User: Here is the target, the archaeal molybdopterin converting factor subunit 1: MLLKVKYFARFRELAGKGEEDFEVGDGINVLDLKKMILNDHPLLLSYESSMIVARNDNFARDEEYLRAGDEIDFFPPVSGG
And the starting nanobody: EVQLQASGGGLVQAGGSLRLSCAASRSILSSGLNGWYRQAPGKQRELVASIFPNGATAYPDSVKGRFAISRDNAENTVYLQMNSLKPEDTAVYYCNTFLDARTIFWGQGTQVTVSS

The predicted pose of the binder on its target:
Amino acid sequence: MLLKVKYFARFRELAGKGEEDFEVGDGINVLDLKKMILNDHPLLLSYESSMIVARNDNFARDEEYLRAGDEIDFFPPVSGG
Amino acid sequence: EVQLQASGGGLVQAGGSLRLSCAASRSILSSGLNGWYRQAPGKQRELVASIFPNGATAYPDSVKGRFAISRDNAENTVYLQMNSLKPEDTAVYYCNTFLDARTIFWGQGTQVTVSS
């Protein structure tokens, strides 16, 4: 399945790009993708527990499975609240 | 302690194929995210293939359709089959196993050189 991954705000600089496409097999969830992204972009490692992940413009839970054509967005943590 | 040993690099003509191997010293590969990366001189290291614990694979567009990652759990080895090689694929290739953000094991690099 084809996935689009996007990086927002400071994550664009830390990843060195604003978006990228992956061909990914079936049966992976948001947590699996987060691990791949951290493995690919180690400057993001310190944000593992605080980063915000959206799937198709909705906040994503780790357990959600990915589907063909999904857009997965990675944001730094919201400060101050 | 886990050690990863990458091998199989060499000199090949454009259009050729190579198969890289990444052997683990312990039975750990099925528990982690295994990746192959490459770094050409003066360039940043980039991911070229990943295989997840469940066996699913992922590839960036730059190698789509040309590279294939696989894992043999009985041999504790991850492979990268590289086909239709181009001069721009010339790089040092590395493998790793990512268990979590604090536990990442890297192999030594193996040189792949593709001549025109």
Where do they meet?

Model: The site spans a target strand (D21 to V24), the following loop (G25 to I28) and a helix bearing D32, K35, M36, N39 and D40. Numbering is sequential along each chain, with no antibody scheme. All structures and outcomes here are computed, not measured. Each mutant is compared with the baseline, the best design so far.

User: What does S50M+Y59T do?

Model: Predicted affinity is much lower, with no reliable pose. In the baseline, the binder's small S50 sits against target M36, while Y59 pairs its backbone with target E23. Methionine may crowd M36, but either substitution could be responsible.

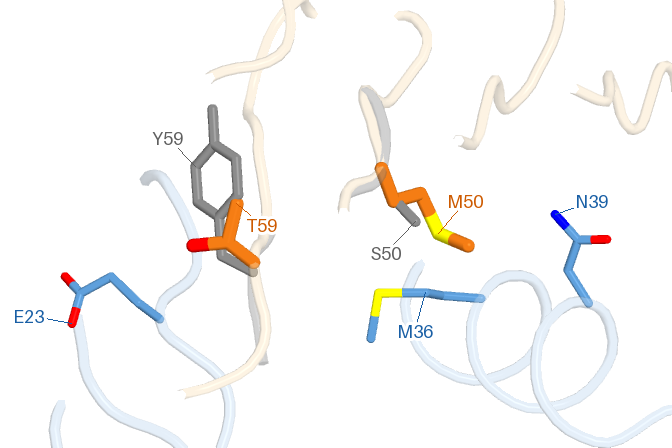
S50M+Y59T on the baseline pose near target E23, M36 and N39, with old side chains gray, new ones orange and target residues blue. The close-ups each come from a single predicted structure, whose polar contacts are dashed; the discussion ignores those that don't recur across predictions.

User: And N54R+Y59K?

Model: This mutant has far lower predicted affinity. Binder R54 keeps the hydrogen bond to the target's G27 backbone and adds a salt bridge to D32. Binder K59 retains the backbone pairing with target E23 and rests against that residue. These favorable-looking contacts do not explain the drop.

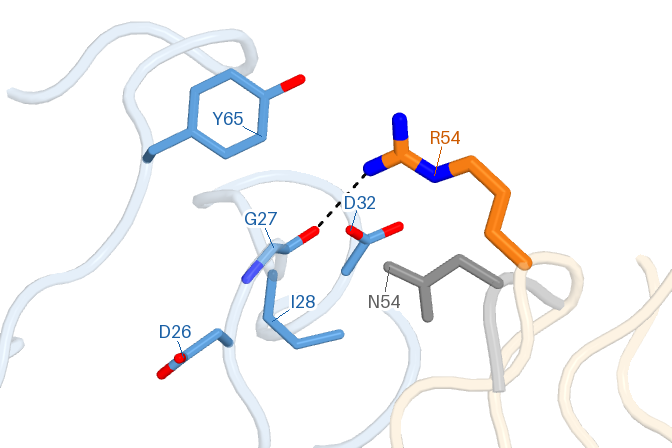
N54R with target G27, I28 and D32.

User: What about F52S+A58P+Y59S+L99K?

Model: Predicted affinity falls sharply, and the binder's placement is uncertain. Its F52 normally covers target I28, D32 and M36, A58 meets V24 and M36, and L99 only grazes K35. Serine would leave that largely hydrophobic patch exposed, and proline could distort the backbone pairing beside it.

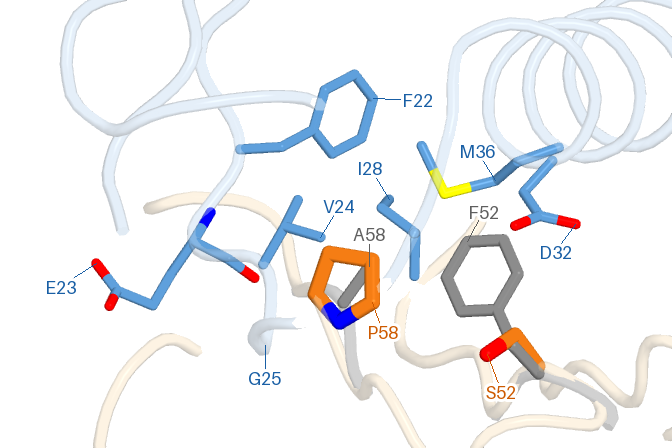
F52S and A58P on the baseline pose near target V24, I28 and M36.

User: How does A58V+F98Q fare?

Model: It is much lower in predicted affinity, without a dependable pose. The binder's F98, in CDR3, lies against target K35, L38, N39 and L45, where polar glutamine may suit the leucines poorly. Valine also adds bulk beside target V24.

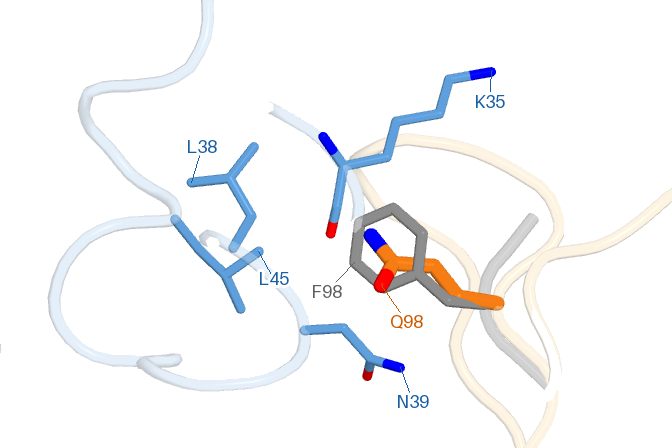
F98Q on the baseline pose near target K35, L38, N39 and L45.

User: And A58K+F98V?

Model: Predicted affinity is far lower, and no clear pose emerges. Lysine would bring a charge to hydrophobic target V24 and M36, while valine may be too short to reach the helix as phenylalanine does.

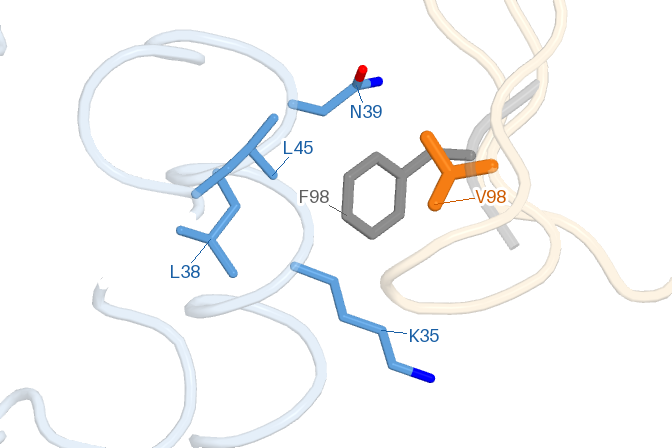
F98V on the baseline pose near target K35, L38, N39 and L45.

User: What happens with L33I+S50G+Y59N+N96D?

Model: Predicted affinity drops steeply, with the pose unresolved. In the baseline, binder L33 touches target K35 and M36, S50 touches M36, and N96 hydrogen-bonds to N39. Aspartate cannot donate a hydrogen bond as asparagine can, though nothing isolates its effect.

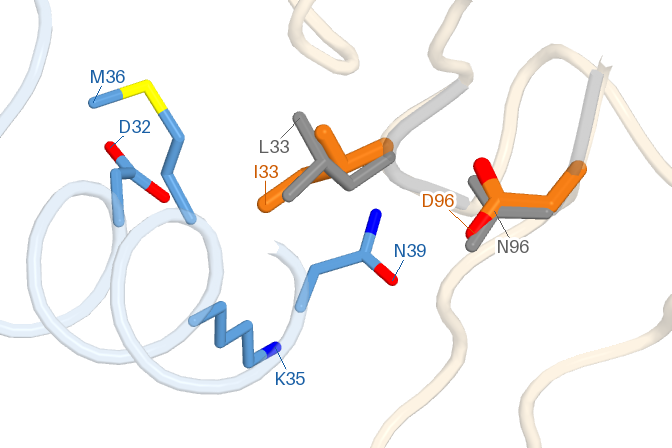
L33I and N96D on the baseline pose near target K35, M36 and N39.

User: What about F52H+F98T?

Model: Much lower predicted affinity results, with no trustworthy pose. Both binder phenylalanines, one over target I28 and M36 and the other by L38 and L45, become smaller and more polar, plausibly weakening both ends of the interface.

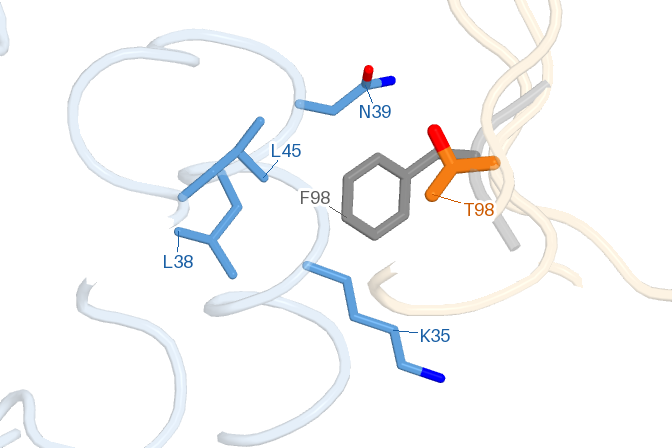
F98T on the baseline pose near target K35, L38, N39 and L45.

User: And Y59P+L99Y?

Model: Predicted affinity is far lower, and the pose is uncertain. Proline lacks a backbone NH and could disrupt the binder's pairing with target E23. Tyrosine's effect at the peripheral position 99 cannot be separated out.

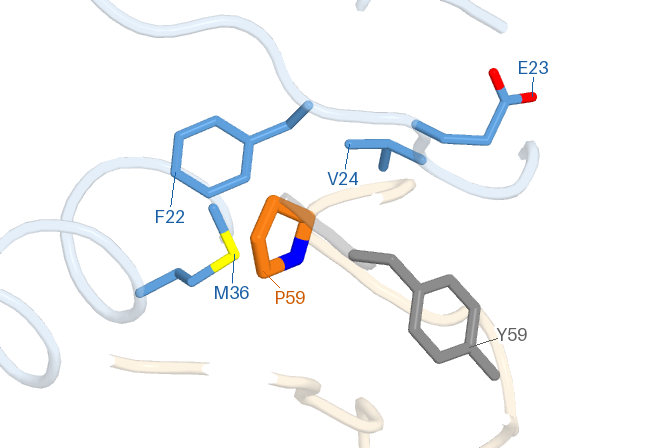
Y59P on the baseline pose near target F22, E23 and V24.

User: What does A56V+F98M do?

Model: Predicted affinity is higher, and this mutant becomes the baseline. Binder V56 keeps alanine's contacts with target G25 and I28 and also reaches G27, suggesting a snugger fit against the loop. Binder M98 retains target N39 but gives up K35, L38 and L45. The ring is therefore dispensable here, though neither substitution can be credited alone.

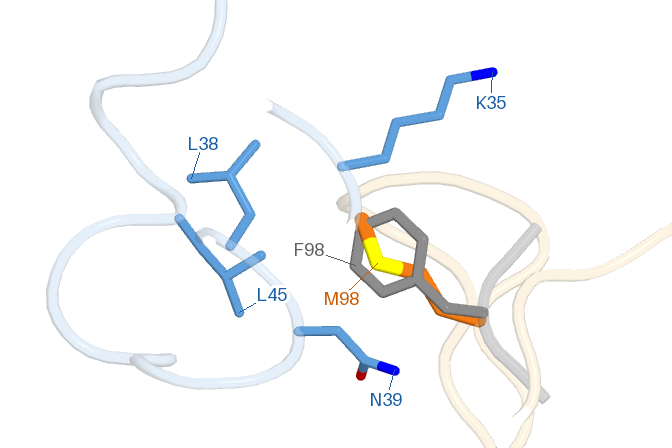
F98M with target K35, L38, N39 and L45.

User: What about F52L+N54Y+A58I+M98F?

Model: Predicted affinity is much lower, with no settled pose. Phenylalanine 98 works in the starting model, so suspicion falls more on CDR2. It loses the ring over target M36 and the asparagine that bonds to G27, and gains bulk beside V24.

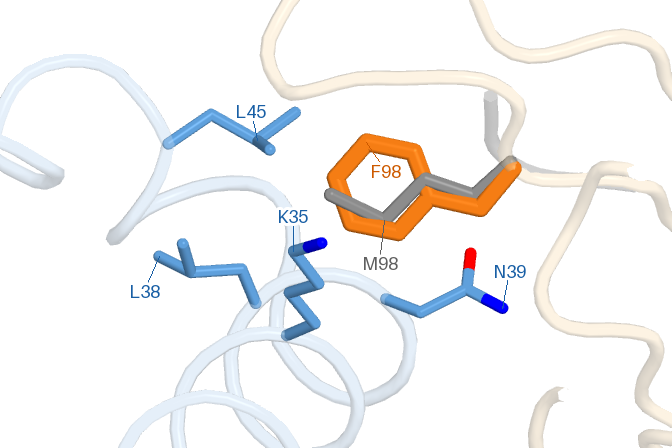
M98F on the baseline pose near target K35, L38, N39 and L45.

User: And L33S+F52Q+A58V+A101F?

Model: This one falls far lower in predicted affinity and lacks a reliable pose. Binder L33 and F52 both turn polar, probably stripping hydrophobic cover from target M36. Any effect of enlarging binder A101, beside target E48, is obscured.

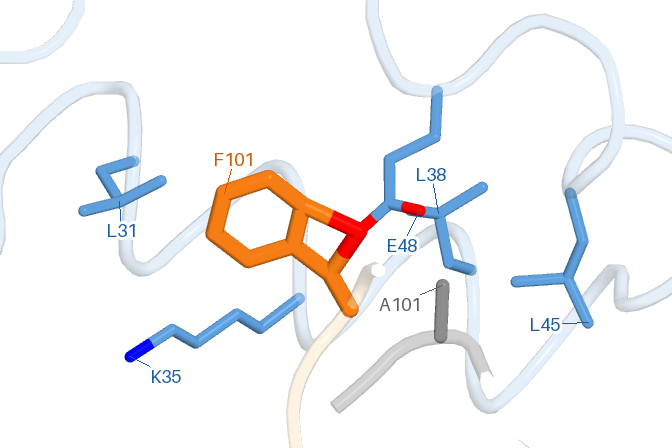
A101F with target K35, L38, L45 and E48.

User: How does V56M+A58W fare?

Model: Predicted affinity is much lower, and the placement is unclear. Binder V56 and A58 lie close against the target's loop and strand. Larger side chains, especially tryptophan, may push the paired backbones apart.

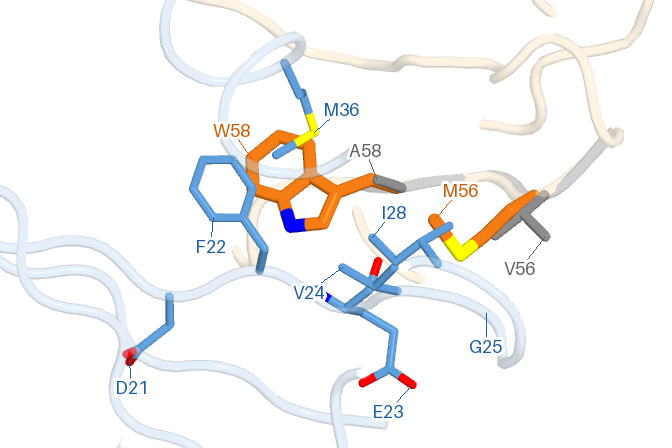
V56M+A58W on the baseline pose near target V24, G25, I28 and M36.

User: What happens with L33I+G35F+Y59H+I104T?

Model: Predicted affinity is far lower. Binder F35 presses against target M36 and N39, where glycine only skims N39, while I33 and S50 lose M36. Binder T104 lets go of target L45, and H59 keeps the E23 pairing. Binder Y37 shifts toward target D40 and R102 gains a salt bridge to E48, but the new ring may be displacing better packing.

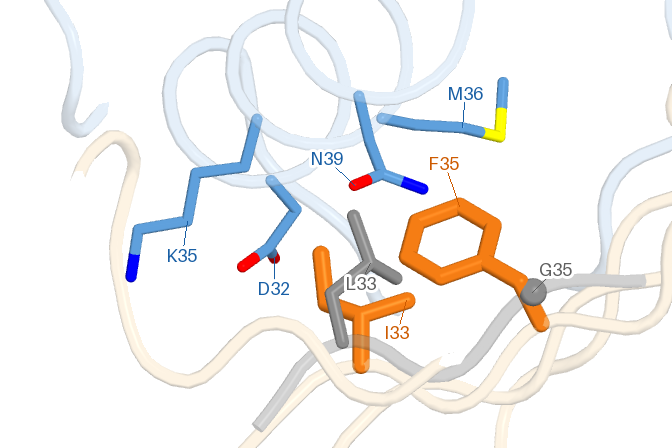
L33I and G35F with target K35, M36 and N39.

User: And L33N+F52W+N54H+Y59L?

Model: Predicted affinity declines sharply, leaving no convincing pose. Asparagine removes a hydrophobic partner of target M36, tryptophan may overfill the space by I28, and histidine may miss the bond to G27.

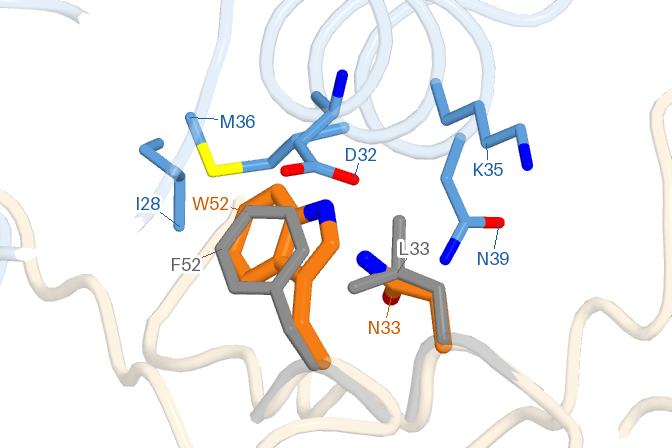
F52W and L33N on the baseline pose near target I28, D32 and M36.

User: What about G35N+N54D?

Model: Predicted affinity is much lower, and the binder adopts a different pose. Its D54 has no lasting contact, and N35 merely brushes target I52. Aspartate cannot donate asparagine's hydrogen bond to the target's G27 backbone and may be repelled by D32, although crowding at binder position 35 could also contribute.

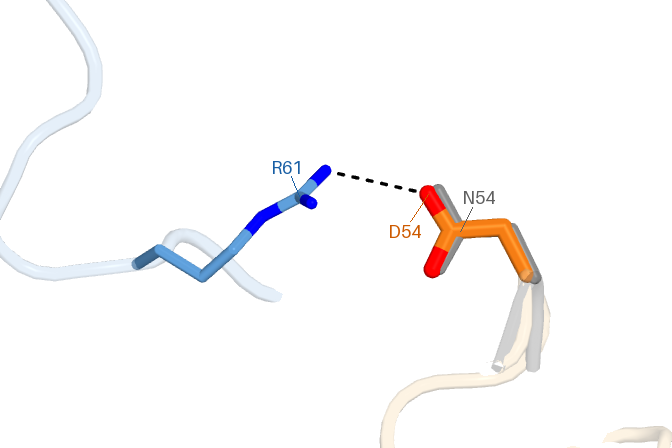
N54D with target R61, the old binder laid onto the new pose.

User: What does L29F+A101Y do?

Model: It gives higher predicted affinity and becomes the baseline. Where binder A101 touches only target E48, tyrosine also reaches K35, L38 and L45, while position 29 stays off the target. The broader CDR3 contact is the likelier cause, despite binder Y37 losing its bond to the target's N39 backbone.

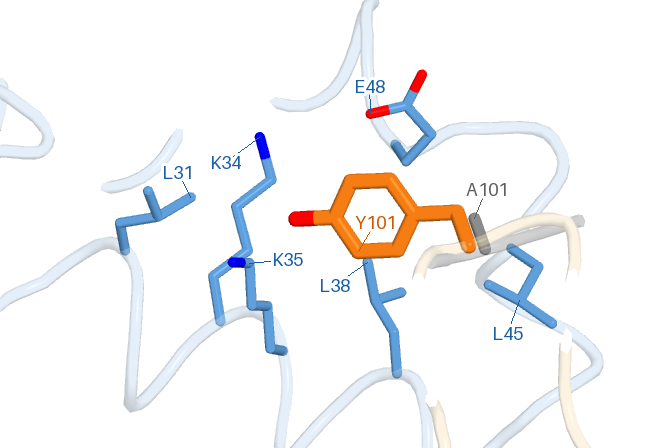
A101Y with target K35, L38, L45 and E48.

User: And I28V+N34D+R102S+I104N?

Model: Predicted affinity is higher, so these substitutions carry forward too. Binder N104 hydrogen-bonds to target N39, which isoleucine only grazes, and the other substituted positions make no steady target contact. Binder Y101 trades target L38 and L45 for packing and a hydrogen bond with D32. Binder D61 settles against target D21, and L33 releases K35. The new hydrogen bonds may explain the gain, but none is isolated.

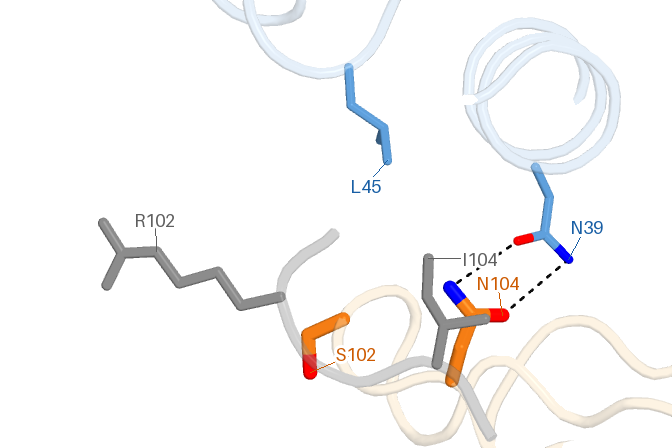
I104N and R102S with target N39 and L45.

User: Which design is best overall?

Model: The one carrying I28V+L29F+N34D+A56V+F98M+A101Y+R102S+I104N, with a confidently modelled interface and far higher predicted affinity than the start: EVQLQASGGGLVQAGGSLRLSCAASRSVFSSGLDGWYRQAPGKQRELVASIFPNGVTAYPDSVKGRFAISRDNAENTVYLQMNSLKPEDTAVYYCNTMLDYSTNFWGQGTQVTVSS

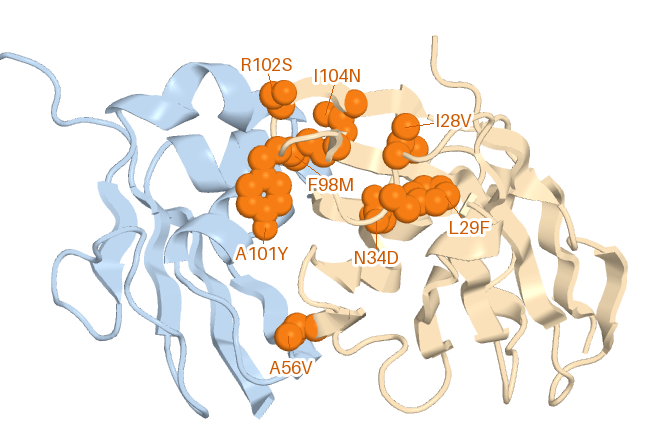
The final complex, with the target pale blue, the binder pale orange and side chains that differ from the start as orange spheres.

User: What does this target want from a binder?

Model: The predictions favor backbone pairing along the target's edge, with binder T57, Y59 and D61 meeting G25, E23 and D21. Beside it, they favor valine at binder position 56, a small alanine at 58 and asparagine at 54 to bond with the target's G27 backbone.

Target M36 is best covered by binder L33, L47 and F52, with small residues at 35 and 50. Target N39 takes hydrogen bonds from binder Y37, N96 and N104, with M98 alongside, while binder Y101 engages target D32 and K35.

The predictions disfavor bulk at binder positions 35 and 58, replacing F52 or Y59, and charge at 54, even when it adds a salt bridge. Because every mutant combines substitutions, these preferences remain inferences.